Designing a minibinder against a DUF2087 domain

How does a small protein grip a surface where charged and oily groups sit side by side? The target, a DUF2087 domain-containing protein from Candidatus Parvarchaeota, presents arginines and a lysine among tyrosines, a leucine and an alanine. Covering nonpolar surface is generally favorable, but covering a charge strips away its water, a cost that a binder has to repay. All structures and binding outcomes described here are computed, and none comes from an assay.

Target sequence: MDKKDGRKIKERLYIDRPLSGISLNEFEKPTNDYNVNMRRLCISLGLVRPGESRIAIVYILDILMKARKKKKEGLDSYEIVNELYKKKIKIVYANILRDIRKLINAGLVEKRNNLYRIRENMKLNEIVTSFIKPYIIDRTLKKIEEYADAVEKYN

Starting minibinder, 87 residues: SEARRRLRRRVAAAMEAVRKKLKAAKDELSEKERAEKLEDYIASLAFLAKRRGDDELSDFLVDLANSPELSVDERFAEFRRWLRENS

This is the structural model for those sequences.
Amino acid sequence: MDKKDGRKIKERLYIDRPLSGISLNEFEKPTNDYNVNMRRLCISLGLVRPGESRIAIVYILDILMKARKKKKEGLDSYEIVNELYKKKIKIVYANILRDIRKLINAGLVEKRNNLYRIRENMKLNEIVTSFIKPYIIDRTLKKIEEYADAVEKYN
Amino acid sequence: SEARRRLRRRVAAAMEAVRKKLKAAKDELSEKERAEKLEDYIASLAFLAKRRGDDELSDFLVDLANSPELSVDERFAEFRRWLRENS
């Protein structure tokens, strides 16, 4: 696909994944409340804005966490819809798919065998240290350093 | 199966109707707005396909709705290609 048209490749150079998903706020200490901690995790990863009332993405992550606890291989998007409906959360299916995409892009969720699951069924803290930090955060910082070096080099 | 073929013809007709509707809306809607509406239509069709037991069509349409790298026209082309190859 990418090999057929160089114009598509040029356009992709301007569709970077910005760090706008990472909040540079002073963070509160974790609490003993799972739901509070889940919401704060999502805020810290830029998936939810502070104070936002529409938090379907937090519920989707919770549904997948529960599926992991039950040792399921994952859920398809239809099963996720049904779990949301059981919680009386009515949201358009297209927006559920968009929220799942955001969870995948953040590194927390993966699609395997047409099922969505927490990445490798790992604990969330292990996903942060073994995937998010090295492959998302550190790579982004290294790219920023490369651009800064290039700016200085061509002055 | 005959039921699967009938469903796929129905989905193809719906996608063509959506293509014409979005083409007619080019003066009123931005490319982003048309892409978002297309995603809504595709998601609805994926849900229909799942309820009718066509998991292959449903899975493909979910992936198509979640392919932001594809333009509106590219998504229609990909749908037509998939349908030919899997009919």
């Amino acid at each position: 696909m990418d090999k057929k048209d160089g114009r598509k490749i040029k356009e992709r150079l301007y569709i970077d994944r910005p760090l706008s998903g990472i909040s540079l706020n002073e963070f509160e200490k974790p609490t003993n409340d799972y739901n509070v901690n889940m919401r704060r995790l999502c805020i810290s990863l830029g998936l939810v804005r502070p104070g936002e009332s529409r938090i379907a993405i937090v519920y989707i992550l919770d549904i997948l966490m529960k599926a992991r606890k039950k040792k399921k291989e994952g859920l398809d998007s239809y099963e996720i819809v049904n779990e949301l409906y059981k919680k009386k959360i009515k949201i358009v299916y297209a927006n559920i798919l968009r929220d799942i995409r955001k969870l995948i892009n953040a590194g927390l969720v993966e699609k395997r065998n047409n099922l969505y699951r927490i990445r490798e069924n790992m604990k969330l803290n292990e996903i942060v240290t073994s995937f998010i930090k090295p492959y998302i955060i550190d790579r982004t910082l290294k790219k920023i350093e490369e651009y800064a070096d290039a700016v200085e080099k061509y002055n | 199966s005959e039921a699967r073929r009938r469903l796929r013809r129905r989905v193809a007709a719906a996608m063509e109707a959506v293509r014409k509707k979005l083409k007619a809306a080019k003066d009123e809607l931005s490319e982003k707005e048309r892409a978002e509406k297309l995603e809504d239509y595709i998601a609805s069709l994926a849900f229909l396909a799942k309820r009718r037991g066509d998991d292959e069509l449903s899975d493909f349409l979910v992936d198509l709705a979640n392919s932001p790298e594809l333009s509106v026209d590219e998504r229609f082309a990909e749908f037509r290609r998939w349908l030919r190859e899997n009919s």

In the starting model, the binder meets the target mainly through its second and third helices. On helix 2, Glu39 and Asp40 form salt bridges with target Arg98, while Phe47 rests against target Tyr78 and Tyr93. On helix 3, Val62 lies against target Tyr93 and Leu97, and Asp63 pairs with target Lys111. Each variant is made from the running best and compared with it, beginning with this design.

Is S58A predicted to be a gain-of-affinity mutation?

Result: No, predicted affinity is essentially unchanged. Binder Ser58, on helix 3, has no steady contact with the target, and alanine there only grazes target Tyr78. Removing the hydroxyl seems to cost little and offer little. The starting design remains the running best.

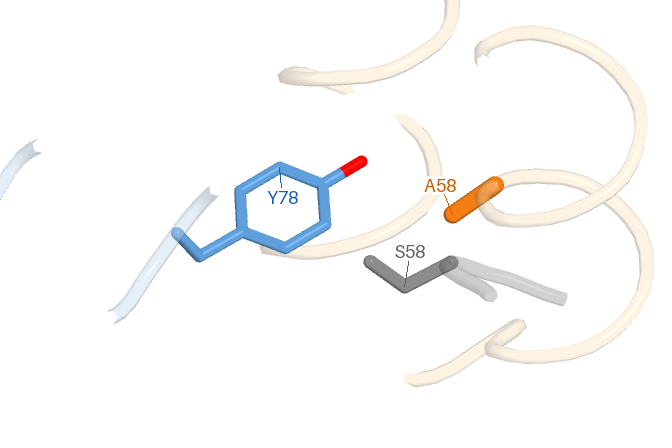
The binder's S58A mutation beside target Tyr78, with the old side chain in gray, the new one in orange and the target in blue. Here and below, any dashes link polar atoms that lie close in one sampled model; some don't hold up in repeat predictions, and the text doesn't count them.

What is the verdict on E69Q?

Result: Strongly detrimental to predicted binding, so the mutation is dropped. Binder Glu69 sits in the loop after helix 3 and only brushes target Arg12, yet with glutamine there the binder has no reliable placement on the target. So light a contact does not explain so large a loss. Glutamine is nearly the same size but neutral, which suggests that longer-range attraction to this arginine-rich surface may matter.

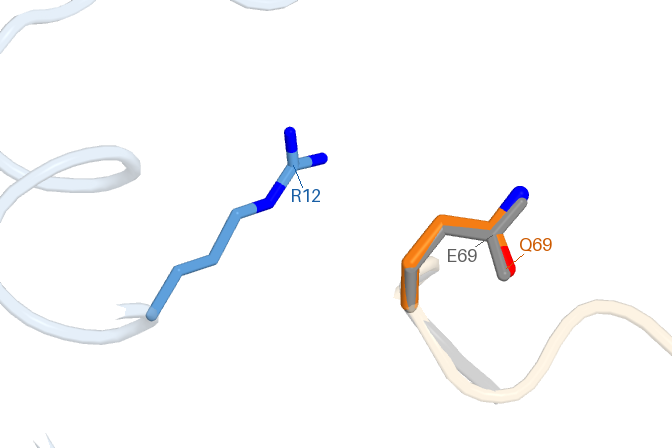
E69Q near target Arg12, with the variant laid onto the earlier design's pose.

Is the E69W variant expected to bind the target more tightly than the running best does?

Result: No, it is expected to bind less tightly, and it is set aside. A large, neutral ring system replaces the glutamate that skims target Arg12, and the modelled binding arrangement becomes uncertain. Extra nonpolar surface apparently does not make up for the missing charge.

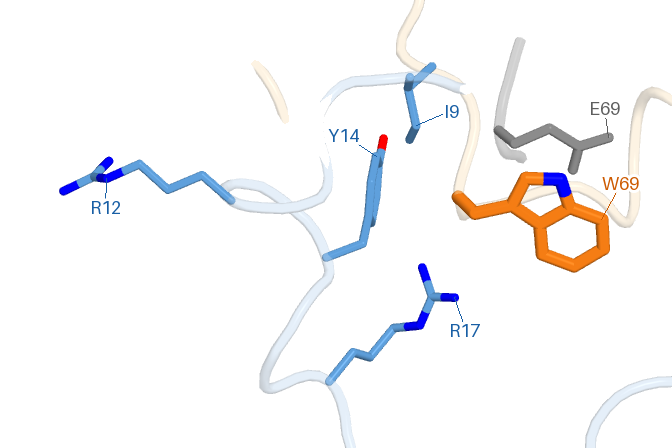
E69W with target Ile9, Arg12, Tyr14 and Arg17.

If E69H were adopted, would it be worth keeping for binding purposes?

Result: No, predicted binding declines sharply with it. The glutamate's faint contact with target Arg12 again gives way to a complex that cannot be modelled with confidence. Histidine is mostly uncharged at neutral pH, so the amide, the indole and the imidazole all remove a negative charge. That shared loss is the likeliest explanation, though it remains an inference. Binder Glu69 stays.

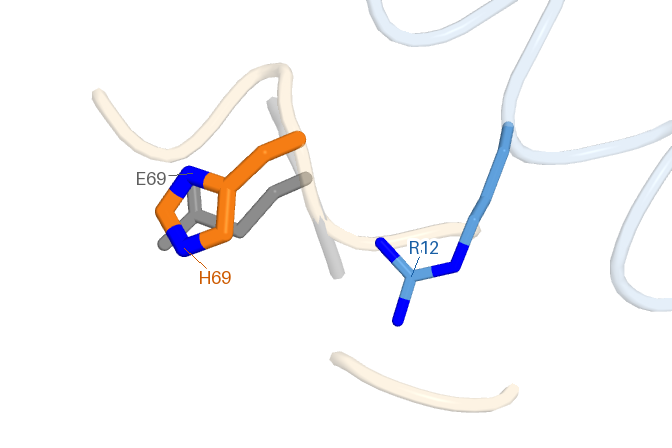
E69H and target Arg12.

Is the A65F variant predicted to bind the target less well than the running best?

Result: No, it is predicted to bind far better, and it becomes the running best. Binder Ala65, on helix 3, hardly reaches target Leu97 and Arg101. Phe65 settles against target Ala94, Leu97 and Arg98 and makes a backbone hydrogen bond with Arg101.

The ring probably covers a nonpolar patch that a methyl group leaves open, and the hydrocarbon stretch of an arginine side chain can form part of such a patch. Neighboring binder residues give something up: Val62 and Asn66 stop packing against target Leu97, and Asn66 loses its hydrogen bond to that residue's backbone. The new packing appears to outweigh these losses comfortably.

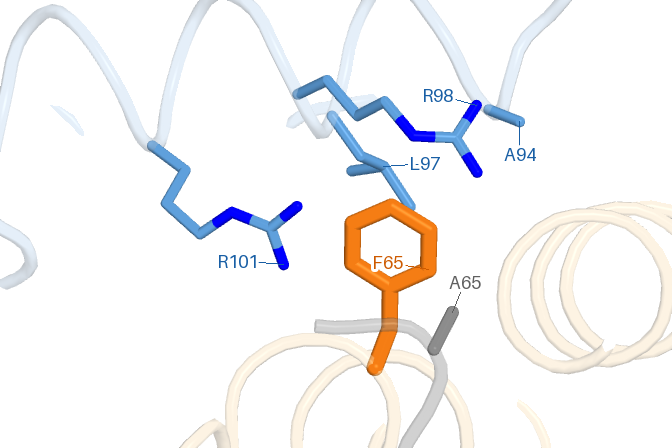
A65F with target Ala94, Leu97, Arg98 and Arg101.

What is the binding consequence of the K50I variant?

Result: Reduced binding is predicted, and the binder keeps Lys50. Both lysine and isoleucine at this helix 2 position lie against target Tyr78. Elsewhere, however, binder Ala43 loses its packing against target Tyr93, and binder Ser58 loses a hydrogen bond to Tyr78 seen in the current model. The shorter, branched side chain may shift how the helices sit. It also cannot form the salt bridge that Lys50 makes with target Asp76 in the starting model.

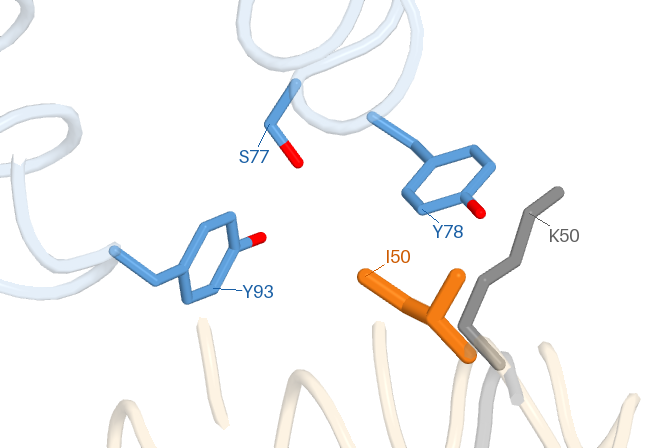
K50I with target Ser77, Tyr78 and Tyr93.

Does F65Q bring a gain in predicted affinity?

Result: No, it greatly reduces predicted affinity and is not carried forward. Binder Phe65 covers target Ala94, Leu97 and Arg98, whereas the glutamine variant finds no dependable docking position. A flexible, polar amide is probably a poor substitute for a flat, hydrophobic ring on this patch.

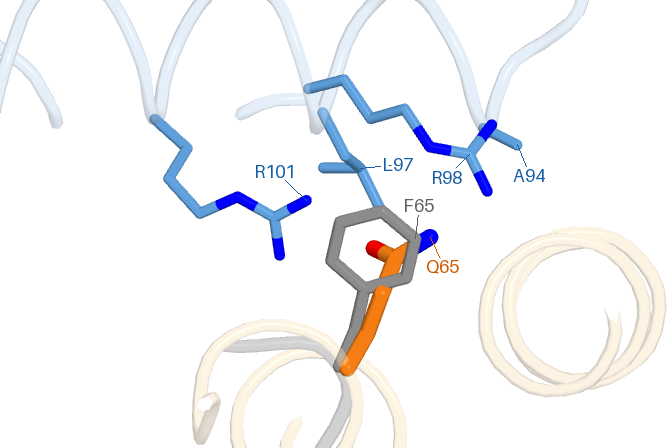
F65Q with target Ala94, Leu97, Arg98 and Arg101, the variant laid onto the earlier design's pose.

What is the verdict on A43W?

Result: Severely detrimental, according to the prediction, so the binder retains Ala43. This helix 2 alanine fits against target Tyr93 and Ala94, and with tryptophan in its place no trustworthy complex emerges. The likely cause is crowding. Unlike the alanine originally at binder position 65, Ala43 is already in close contact with the target, and a large ring may hold the two surfaces apart.

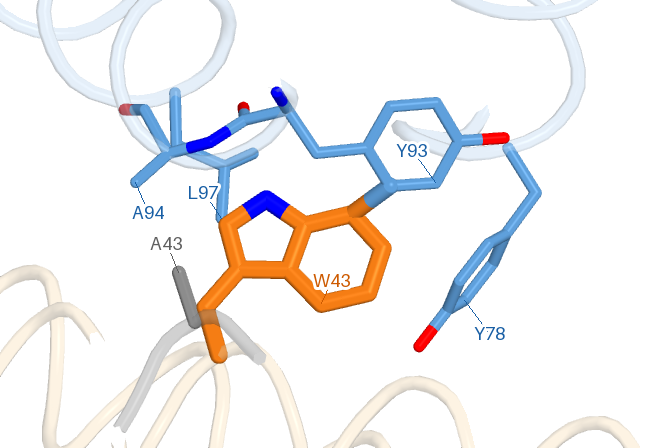
A43W with target Tyr78, Tyr93, Ala94 and Leu97.

Is the F65G variant modelled to bind more tightly than the running best?

Result: No, its modelled binding is far weaker, and Phe65 stays. Glycine removes the whole side chain that lies across target Ala94, Leu97 and Arg98, leaving the binder's placement unresolved. Its flexibility may also loosen helix 3. Since alanine, glutamine and glycine all fall well short of phenylalanine, hydrophobic bulk looks like the main requirement here.

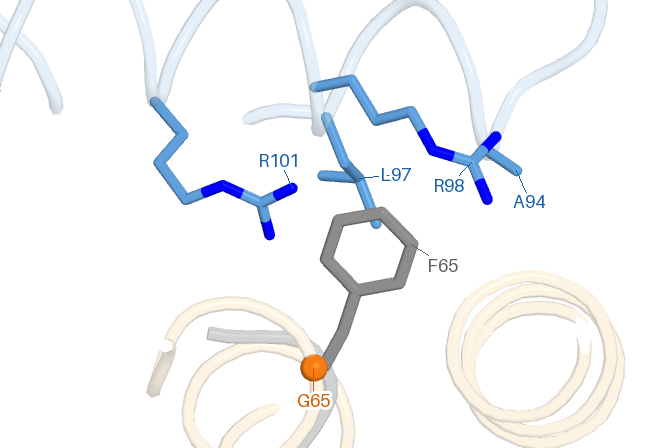
F65G with target Ala94, Leu97, Arg98 and Arg101.

Would P68T be worth keeping for binding purposes?

Result: Yes, predicted binding improves with it, and the running best now carries A65F/P68T. In the preceding model, binder Pro68, in the loop after helix 3, leans on target Arg17. Thr68 rests against target Arg101 instead, and binder Asp59 gains a hydrogen bond to target Asn114.

Proline's ring restricts the backbone, so threonine may let the loop settle more comfortably. Pro68 also touches Arg101 in the starting design, which hints that threonine recovers a contact displaced when Phe65 is introduced.

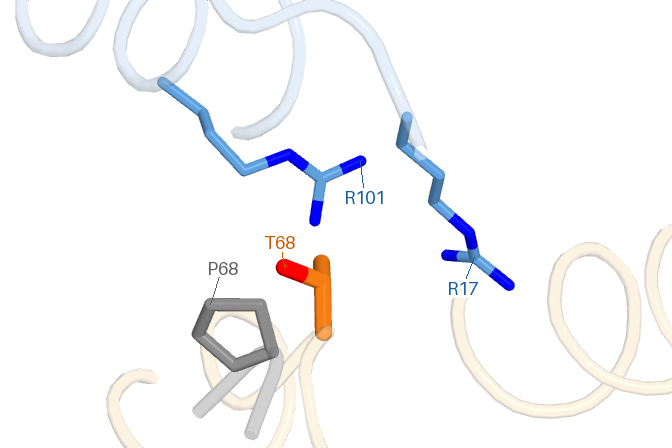
P68T with target Arg17 and Arg101.

Is the S67M variant expected to bind less well than the running best?

Result: No, it is expected to bind about as well. Neither serine nor methionine at this binder loop position keeps in contact with the target. A longer hydrophobic side chain seems to add nothing without a surface to cover, and the running best is unchanged.

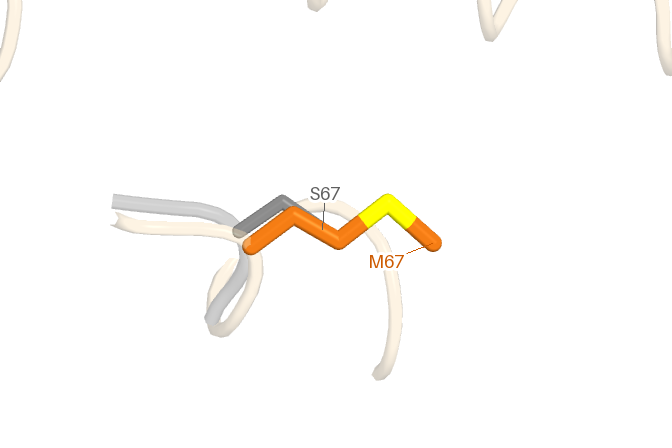
S67M on the binder, with no target residue close enough to be drawn.

What does the R81E variant mean for binding?

Result: Essentially unaltered binding is predicted, and the mutation is not adopted. Binder position 81 is on helix 4, where neither arginine nor glutamate makes lasting contact with the target. Even a full charge reversal has little effect, suggesting that negative charge helps only where it is suitably placed.

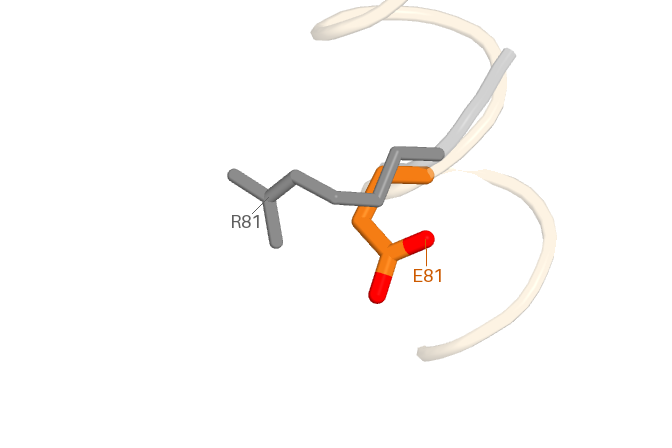
R81E on the binder, with no target residue near enough to appear.

Does S58A raise predicted affinity when made in the A65F/P68T design?

Result: No, predicted affinity again stays about level. Binder Ser58 has no persistent target partner in this design, and Ala58 comes only into glancing contact with target Tyr78. The hydroxyl appears dispensable in both backgrounds tested, and with nothing gained, serine remains.

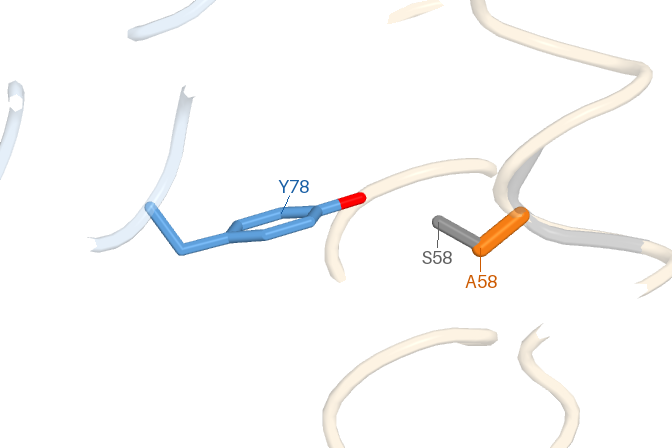
S58A beside target Tyr78, with the old binder laid onto the new pose.

What is the verdict on E39T?

Result: Highly detrimental to computed binding, so the binder keeps Glu39. From helix 2, this glutamate forms salt bridges with target Arg98 and Arg101. Threonine, short and neutral, scarcely reaches Arg98, and binder Thr68 also loses its packing against Arg101.

Other binder residues adjust. Glu36 exchanges its backbone hydrogen bond to target Arg98 for a salt bridge, Phe47 picks up packing against target Val81, and Asn66 forms a hydrogen bond with target Arg101. These additions do not rescue the variant, which suggests that a carboxylate within reach of both arginines is hard to replace.

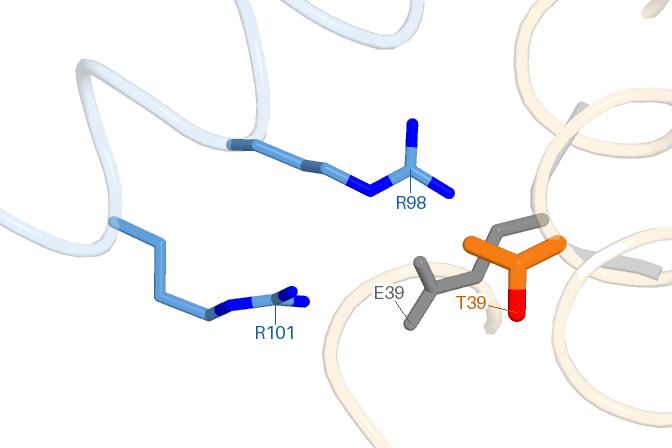
E39T with target Arg98 and Arg101.

Is the E36Q variant predicted to bind more tightly than the running best does?

Result: No, it is predicted to bind about as tightly, and it is not carried forward. Binder Glu36, on helix 2, makes a backbone hydrogen bond to target Arg98, and Gln36 preserves it. A bond made through the backbone does not require a charged side chain, which probably explains why this glutamate can be neutralized at little cost.

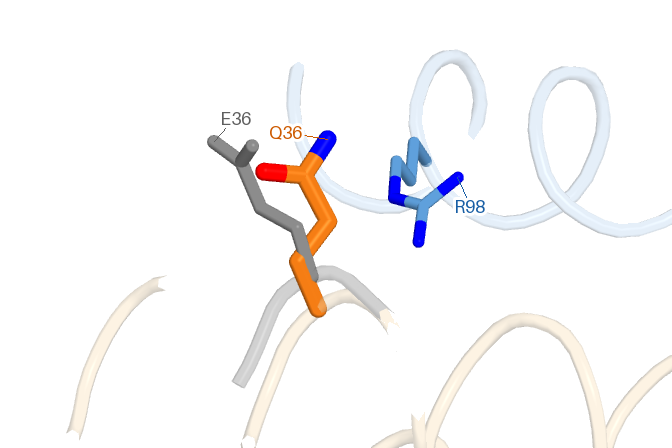
E36Q and target Arg98.

The best design overall is A65F/P68T. It is predicted to bind far better than the starting design, and its interface is modelled with confidence.

Final sequence: SEARRRLRRRVAAAMEAVRKKLKAAKDELSEKERAEKLEDYIASLAFLAKRRGDDELSDFLVDLFNSTELSVDERFAEFRRWLRENS

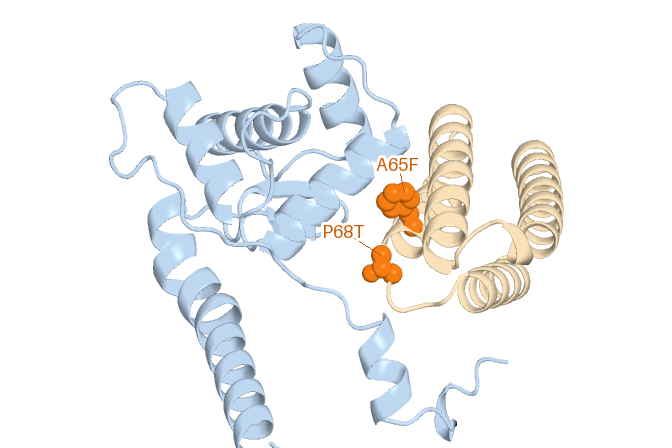
The whole final complex, with the target in pale blue, the binder in pale orange and the side chains changed by A65F/P68T as orange spheres.

What does this target want from a binder? The predictions favor hydrophobic packing bordered by well-placed acids. Binder position 65 does best with a large nonpolar side chain, phenylalanine among those tried, covering target Ala94, Leu97 and Arg98. Position 39 favors a glutamate that reaches target Arg98 and Arg101, and position 43 a small residue against target Ala94. Lysine is preferred to isoleucine at binder position 50, where the final model has it lying along target Tyr78 and pairing with Asp76. In the binder's loop, threonine is preferred to proline at 68, and glutamate to every replacement tried at 69, despite its faint direct contact.

The final model also pairs binder Asp40, Asp59 and Asp63 with target Arg98, Asn114 and Lys111, respectively. Binder Phe47 covers target Tyr78 and Tyr93, and binder Val62 meets target Leu97, although no variant tests these supporting positions.

The predictions argue against removing the charge at binder positions 39 or 69, crowding position 43, or making position 65 small or polar. They show little to gain from the mutations tried at 36, 58, 67 and 81, where the side chains have little or no hold on the target.